Researcher: The target is pyrroloquinoline quinone biosynthesis protein D from Sphingomonadales.

Target sequence: MTDALRKLDDTYSETAIDDEIVLMSLRSGDFFSLQGTARSIWLLIDGSRTRANIVAALAAEYGVEPGAIAPDLDAFVAELQGVGVLAGG

Starting nanobody: EVQLVESGGGVVQPGGSLRLSCVASRITGFMALMAWYRQTPGNQRDWLATIILIGRTEYADSVKGRFTVSRDNAKNTVYLQMNSLRPEDTALYYCRDEARGYWGQGTLVTVSS

Predicted structure:
Amino acid sequence: MTDALRKLDDTYSETAIDDEIVLMSLRSGDFFSLQGTARSIWLLIDGSRTRANIVAALAAEYGVEPGAIAPDLDAFVAELQGVGVLAGG
Amino acid sequence: EVQLVESGGGVVQPGGSLRLSCVASRITGFMALMAWYRQTPGNQRDWLATIILIGRTEYADSVKGRFTVSRDNAKNTVYLQMNSLRPEDTALYYCRDEARGYWGQGTLVTVSS
Repeated sequence: MTDALRKLDDTYSETAIDDEIVLMSLRSGDFFSLQGTARSIWLLIDGSRTRANIVAALAAEYGVEPGAIAPDLDAFVAELQGVGVLAGG
Repeated sequence: EVQLVESGGGVVQPGGSLRLSCVASRITGFMALMAWYRQTPGNQRDWLATIILIGRTEYADSVKGRFTVSRDNAKNTVYLQMNSLRPEDTALYYCRDEARGYWGQGTLVTVSS
């Protein structure tokens, strides 16, 4: 089984404005602003990339070992799952 | 090694306000899950507030409505705005990287008349 991260597209609407992506939860009506690294991660989640794939990309971007940045990615993924826009958890 | 640095503490009268800041001394990540705690002498550290990368927040009941946590992702900085301060808010205030378990050194807030 692949561990690719998966967006739950029927749970939110998405609007791109300049360098920002705004998600609106269709369940709660809450808005989430994704800028910078958050926006980059969101765009990398295309249904084919695993957690490990994204960690590797971020590690290269920040010039650090994957283990140094993995905790931040894991926390962000868990929060996206917690607000219901990302599968799993 | 990453070190978190709190600043902005000081002495203030009851009813006053202070804004605390927390920044990593070396940035090795993006501070995805951050929290504020406080500690009085002889007691455990008490959780106050949590903020995630997308700006969602949670608060302890004791500070809800008076304290606001926020972040500036361009500066990799987390803030704690403290309003309507009371003598019982006197404590050493810490930020914590919850994803990694790292603590800052703390900044002292004293509320006294």

Modeller: All structures and binding effects here are computed, not measured.

Researcher: Numbering sequentially along each chain, what do threonine 28 to serine and methionine 31 to proline, in the binder's CDR1, do to the strength of the complex?

Modeller: They are predicted to weaken it, so both are dropped. Thr28 touches target Val64, and Met31's backbone hydrogen-bonds to target Asp72. The variant has no reliable pose. Proline lacks a backbone NH to donate, but either substitution could be responsible.

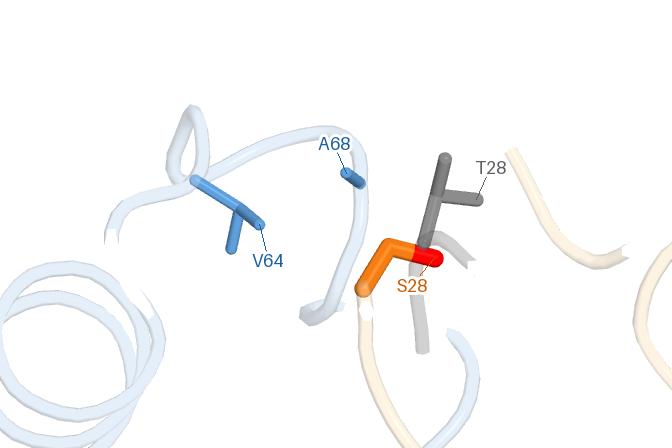
Threonine 28 to serine near target Val64 and Ala68, with the old side chain gray, the new one orange and target residues blue. Throughout, dashed lines are the polar contacts of just the one model drawn; the discussion ignores those that don't recur across predictions.

Researcher: With isoleucine 54 to leucine in CDR2, does the binder become less sticky?

Modeller: No, it is predicted to be stickier, and becomes the working design. Leucine keeps target Phe32 and Phe76, trades Leu34 for Glu79, Leu80 and Val83, and adds a backbone hydrogen bond to Glu79. Branching farther from the backbone may suit this largely hydrophobic patch.

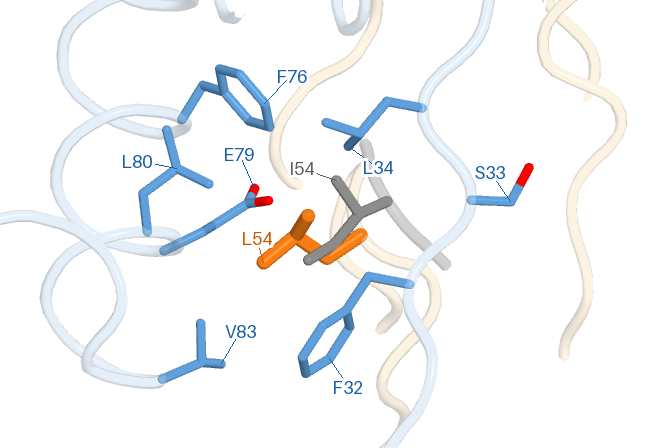
Isoleucine 54 to leucine among target Phe32, Leu34, Phe76 and Glu79.

Researcher: Does arginine 100 to tyrosine, in CDR3, retain less affinity than the working design?

Modeller: Yes, less is predicted, so arginine stays. Both residues hydrogen-bond to the backbone of target Ala68 and rest on Pro71. Tyrosine touches target Asp72 but cannot replace arginine's salt bridge to it, the likely cost.

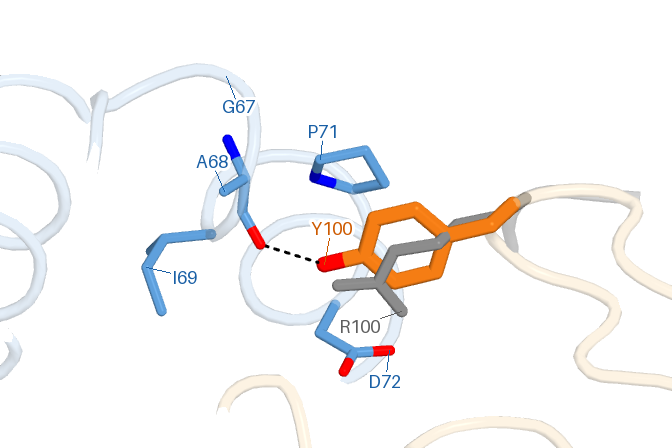
Arginine 100 to tyrosine beside target Ala68, Pro71 and Asp72.

Researcher: With alanine 32 to valine in CDR1, is binding tightened or loosened?

Modeller: Greatly loosened, by the look of the model, so alanine stays. It sits against target Asp72 and hydrogen-bonds to it through the backbone. Valine yields no dependable pose, perhaps because its branched side chain crowds that contact.

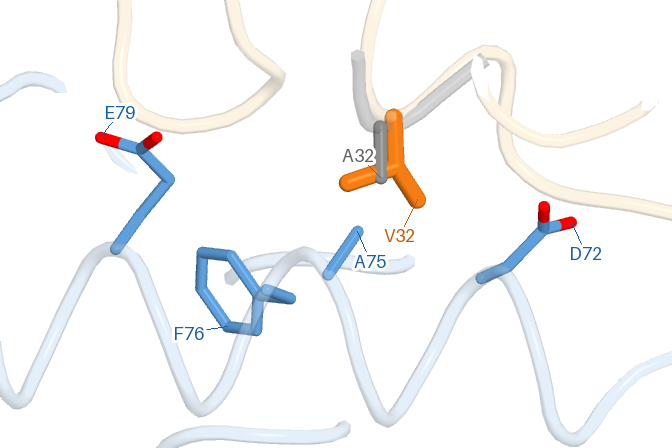
Alanine 32 to valine near target Asp72, Ala75 and Phe76.

Researcher: Does leucine 54 to phenylalanine undermine what the working design does well?

Modeller: Yes, predicted binding falls sharply. Leucine's contacts around target Phe32 and Phe76 give way to an uncertain pose. A rigid ring may be too bulky there.

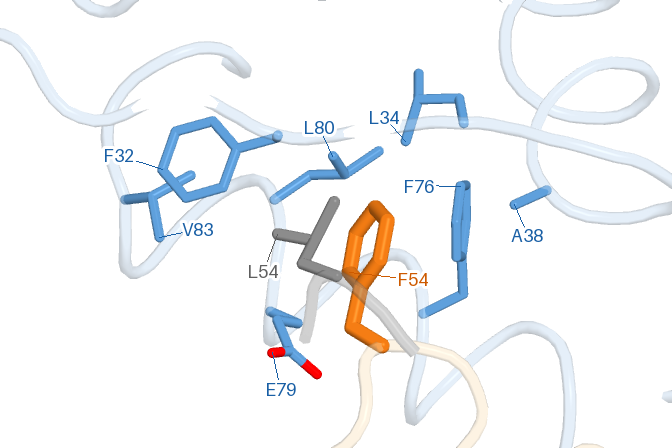
Leucine 54 to phenylalanine among target Phe32, Phe76 and Glu79.

Researcher: What does leucine 54 to tyrosine do to the complex?

Modeller: It weakens it greatly in the prediction, again with no trustworthy pose. Tyrosine probably shares the bulk problem, and brings a hydroxyl to a greasy patch.

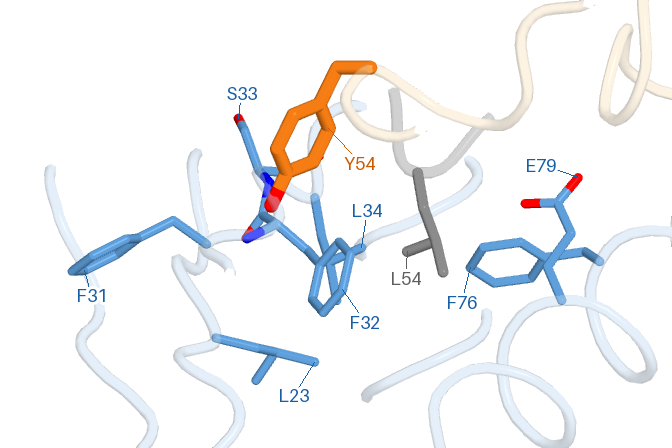
Leucine 54 to tyrosine, laid onto the earlier design's pose, near target Phe32, Leu34 and Phe76.

Researcher: Is the binder less sticky with leucine 54 to proline?

Modeller: Yes, far less by prediction, so Leu54 stays. No convincing pose emerges. Proline has a shorter reach and constrains the backbone, which could disrupt both the packing and the hydrogen bond to target Glu79.

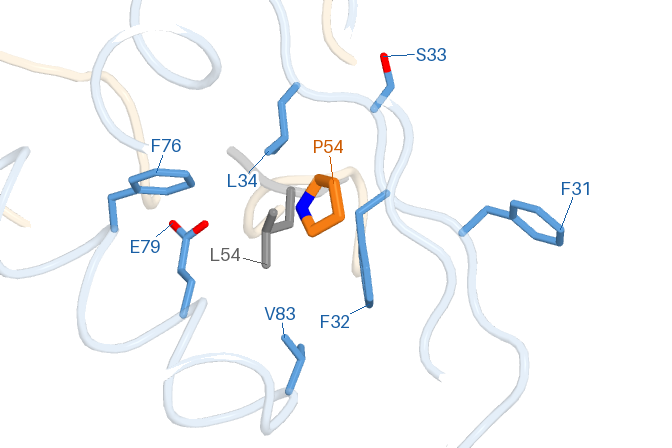
Leucine 54 to proline, laid onto the earlier design's pose, near target Phe32, Phe76 and Glu79.

Researcher: Does the binder retain less affinity with isoleucine 52 to tyrosine and arginine 56 to lysine, both in CDR2?

Modeller: No, it is predicted to hold much more, and both join the working design. Tyr52 lies against target Glu79, as isoleucine did. Lys56 gives up arginine's contacts with target Phe32 and Val83, while binder Leu54 loses target Leu80 and Val83. These contacts don't explain the gain, and this round cannot divide the credit.

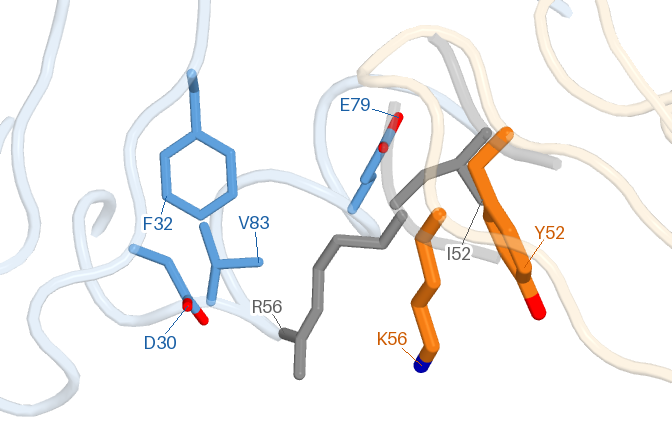
Isoleucine 52 to tyrosine and arginine 56 to lysine near target Phe32, Glu79 and Val83.

Researcher: Does alanine 32 to tryptophan tighten or loosen binding?

Modeller: It loosens modelled binding greatly, and is dropped. The pose shifts, with tryptophan leaving target Asp72 for Phe32, Leu34, Phe76 and Glu79. The backbone hydrogen bonds from binder positions 31 and 32 to Asp72 disappear, as does that from binder Leu53 to Glu79. Together with valine, this suggests little room at position 32.

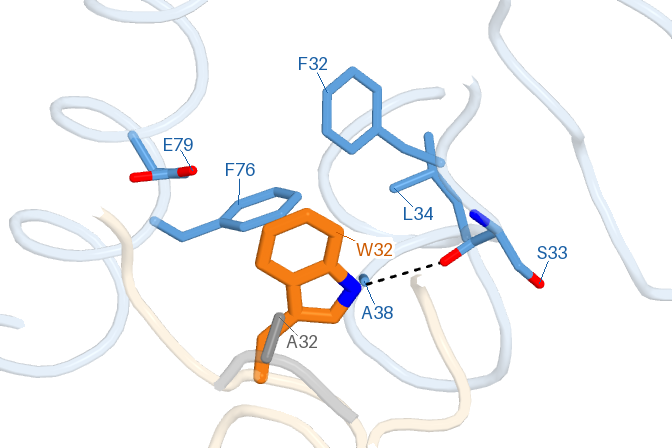
Alanine 32 to tryptophan, with the old binder laid onto the new pose, near target Phe32, Leu34 and Phe76.

Researcher: Do glycine 29 to leucine and phenylalanine 30 to isoleucine, in CDR1, undermine the working design?

Modeller: Yes, severely in the prediction, so neither is kept. Leu29 meets target Tyr62, which glycine only grazes. But where Phe30 spans target Thr37, Ile41, Tyr62, Ile69 and Asp72, isoleucine reaches just Thr37 and Asp72 and loses the backbone hydrogen bond. An underfilled pocket is plausible, though losing glycine's flexibility could also matter.

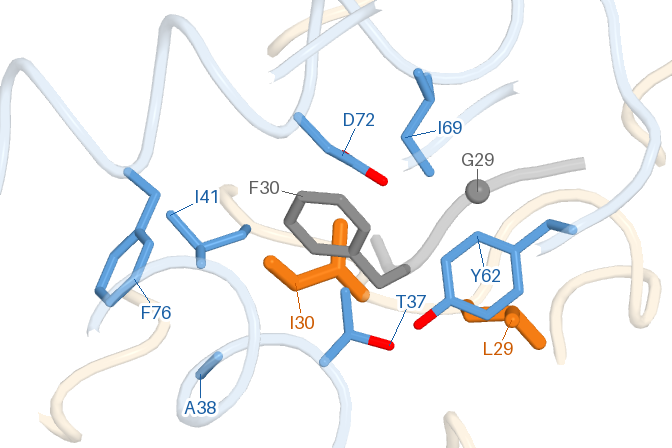
Glycine 29 to leucine and phenylalanine 30 to isoleucine near target Thr37, Ile41, Tyr62 and Asp72.

Researcher: What do phenylalanine 30 to tyrosine and, in CDR2, leucine 53 to phenylalanine do to the complex?

Modeller: They weaken it in the model, and the pair is set aside. Phe53 adds to leucine's contacts with target Ala38 and Phe76. Tyr30 hydrogen-bonds to target Asp72 but loses its packing against Thr37 and Ile41, while binder Met31 and Ala32 lose their bonds to Asp72. The hydroxyl may unsettle CDR1, though this round doesn't isolate it.

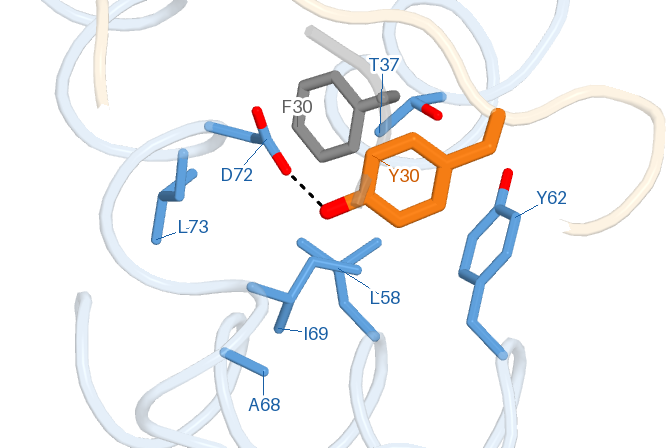
Phenylalanine 30 to tyrosine near target Thr37, Tyr62, Ile69 and Asp72.

Researcher: With methionine 31 to phenylalanine and leucine 54 to isoleucine, does the binder become less sticky?

Modeller: Yes, less sticky is the prediction, so both are dropped. Position 31 keeps its backbone bond to target Asp72. Ile54 regains target Leu34, but binder positions 53 and 54 both lose their backbone bonds to Glu79. That fits the earlier preference for leucine without clearing Phe31.

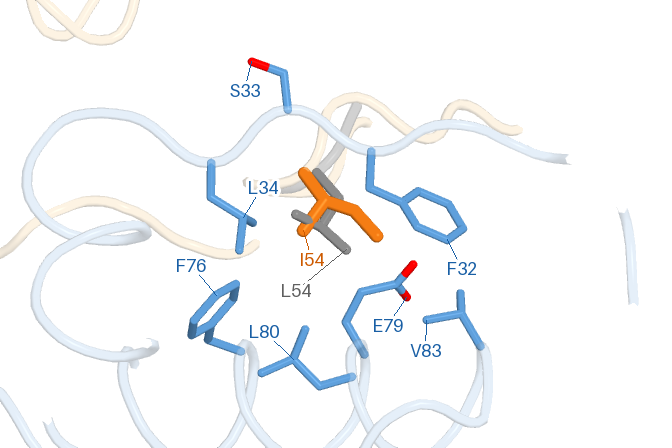
Leucine 54 to isoleucine among target Phe32, Leu34, Phe76 and Glu79.

Researcher: Is less affinity retained with tyrosine 52 to isoleucine and, in CDR3, alanine 99 to threonine?

Modeller: Yes, much less is predicted, and neither carries forward. Position 52 still touches target Glu79, and position 99 target Pro71. Binder Leu54 even recovers target Leu80 and Val83, so the contacts leave this loss unexplained.

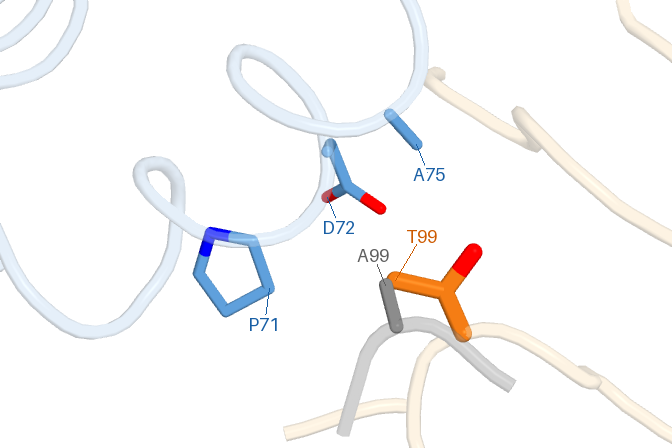
Alanine 99 to threonine beside target Pro71, Asp72 and Ala75.

Researcher: With tyrosine 52 to leucine alone, is binding tightened or loosened?

Modeller: Greatly loosened, going by the model, so tyrosine stays. Leucine still meets target Glu79, but binder Met31 loses its backbone bond to target Asp72. The tyrosine itself appears to matter, perhaps because its broad ring steadies the binding loops.

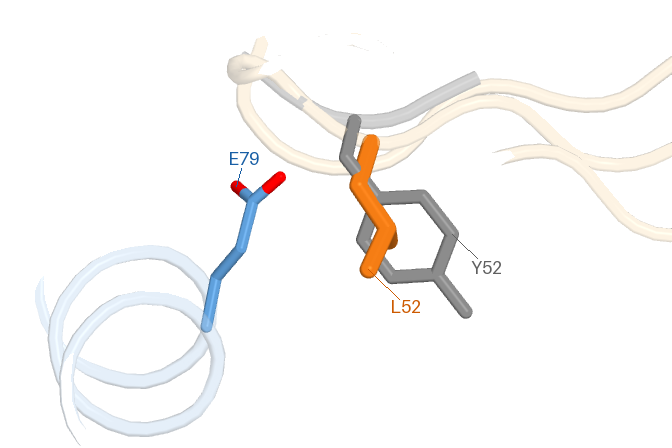
Tyrosine 52 to leucine beside target Glu79.

Researcher: Does leucine 53 to phenylalanine, by itself, undermine the working design?

Modeller: No, it improves predicted binding and is kept. The ring preserves the contacts with target Ala38 and Phe76 and the backbone bond to Glu79, and also reaches Thr37, probably covering that surface more fully. This points to Tyr30 as the liability in the earlier pairing.

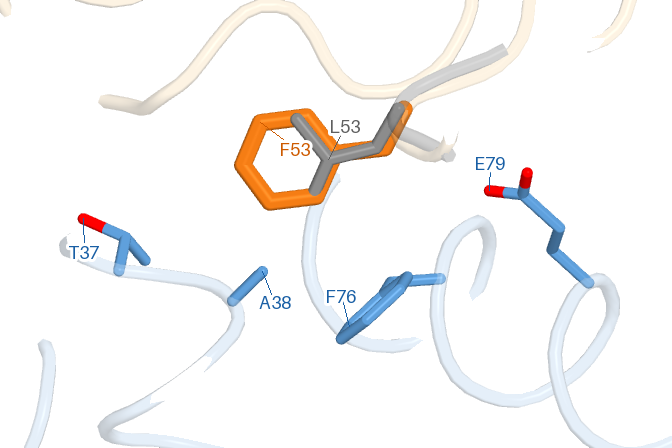
Leucine 53 to phenylalanine among target Thr37, Ala38, Phe76 and Glu79.

Researcher: With Phe53 in place, what does tyrosine 52 to leucine do to the complex?

Modeller: It again weakens it greatly in the prediction, and is dropped. The contact with target Glu79 persists, but CDR1 rearranges its contacts. Binder Arg26 gains a salt bridge to target Asp72, while binder Phe30 loses its backbone bond there. That fits the idea that Tyr52 supports the neighbouring loop.

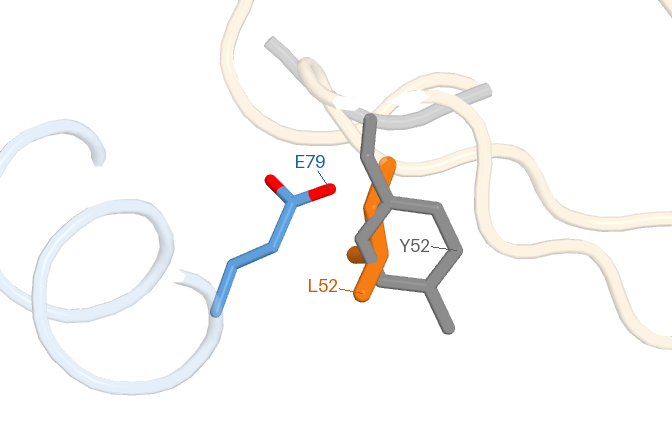
Tyrosine 52 to leucine next to target Glu79.

Researcher: Which design is best overall?

Modeller: The one carrying Tyr52, Phe53, Leu54 and Lys56. It has a confidently modelled interface and is predicted to bind far better than the starting nanobody.

Final sequence: EVQLVESGGGVVQPGGSLRLSCVASRITGFMALMAWYRQTPGNQRDWLATIYFLGKTEYADSVKGRFTVSRDNAKNTVYLQMNSLRPEDTALYYCRDEARGYWGQGTLVTVSS

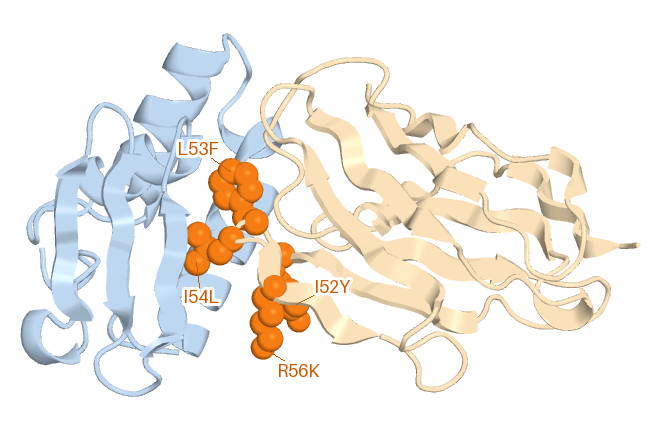
The final complex, with the target pale blue, the binder pale orange and side chains that differ from the start as orange spheres.

Researcher: What does this target want from a binder?

Modeller: The predictions favor anchoring on two acidic target residues, with hydrophobic packing alongside. Target Asp72 takes backbone hydrogen bonds from binder positions 30 to 32 and a salt bridge from Arg100, while target Glu79 takes backbone bonds from positions 53 and 54. Favored binder side chains are phenylalanine at 30, a small alanine at 32, tyrosine at 52, phenylalanine at 53 and leucine at 54. Lys56 makes no steady contact, and its own contribution is unknown.

The predictions argue against bulk at 32, aromatics or proline at 54, leucine at 52, losing the positive charge at 100 and, less certainly, replacing Phe30. Extra contacts tend not to pay when they displace the backbone hydrogen bonds.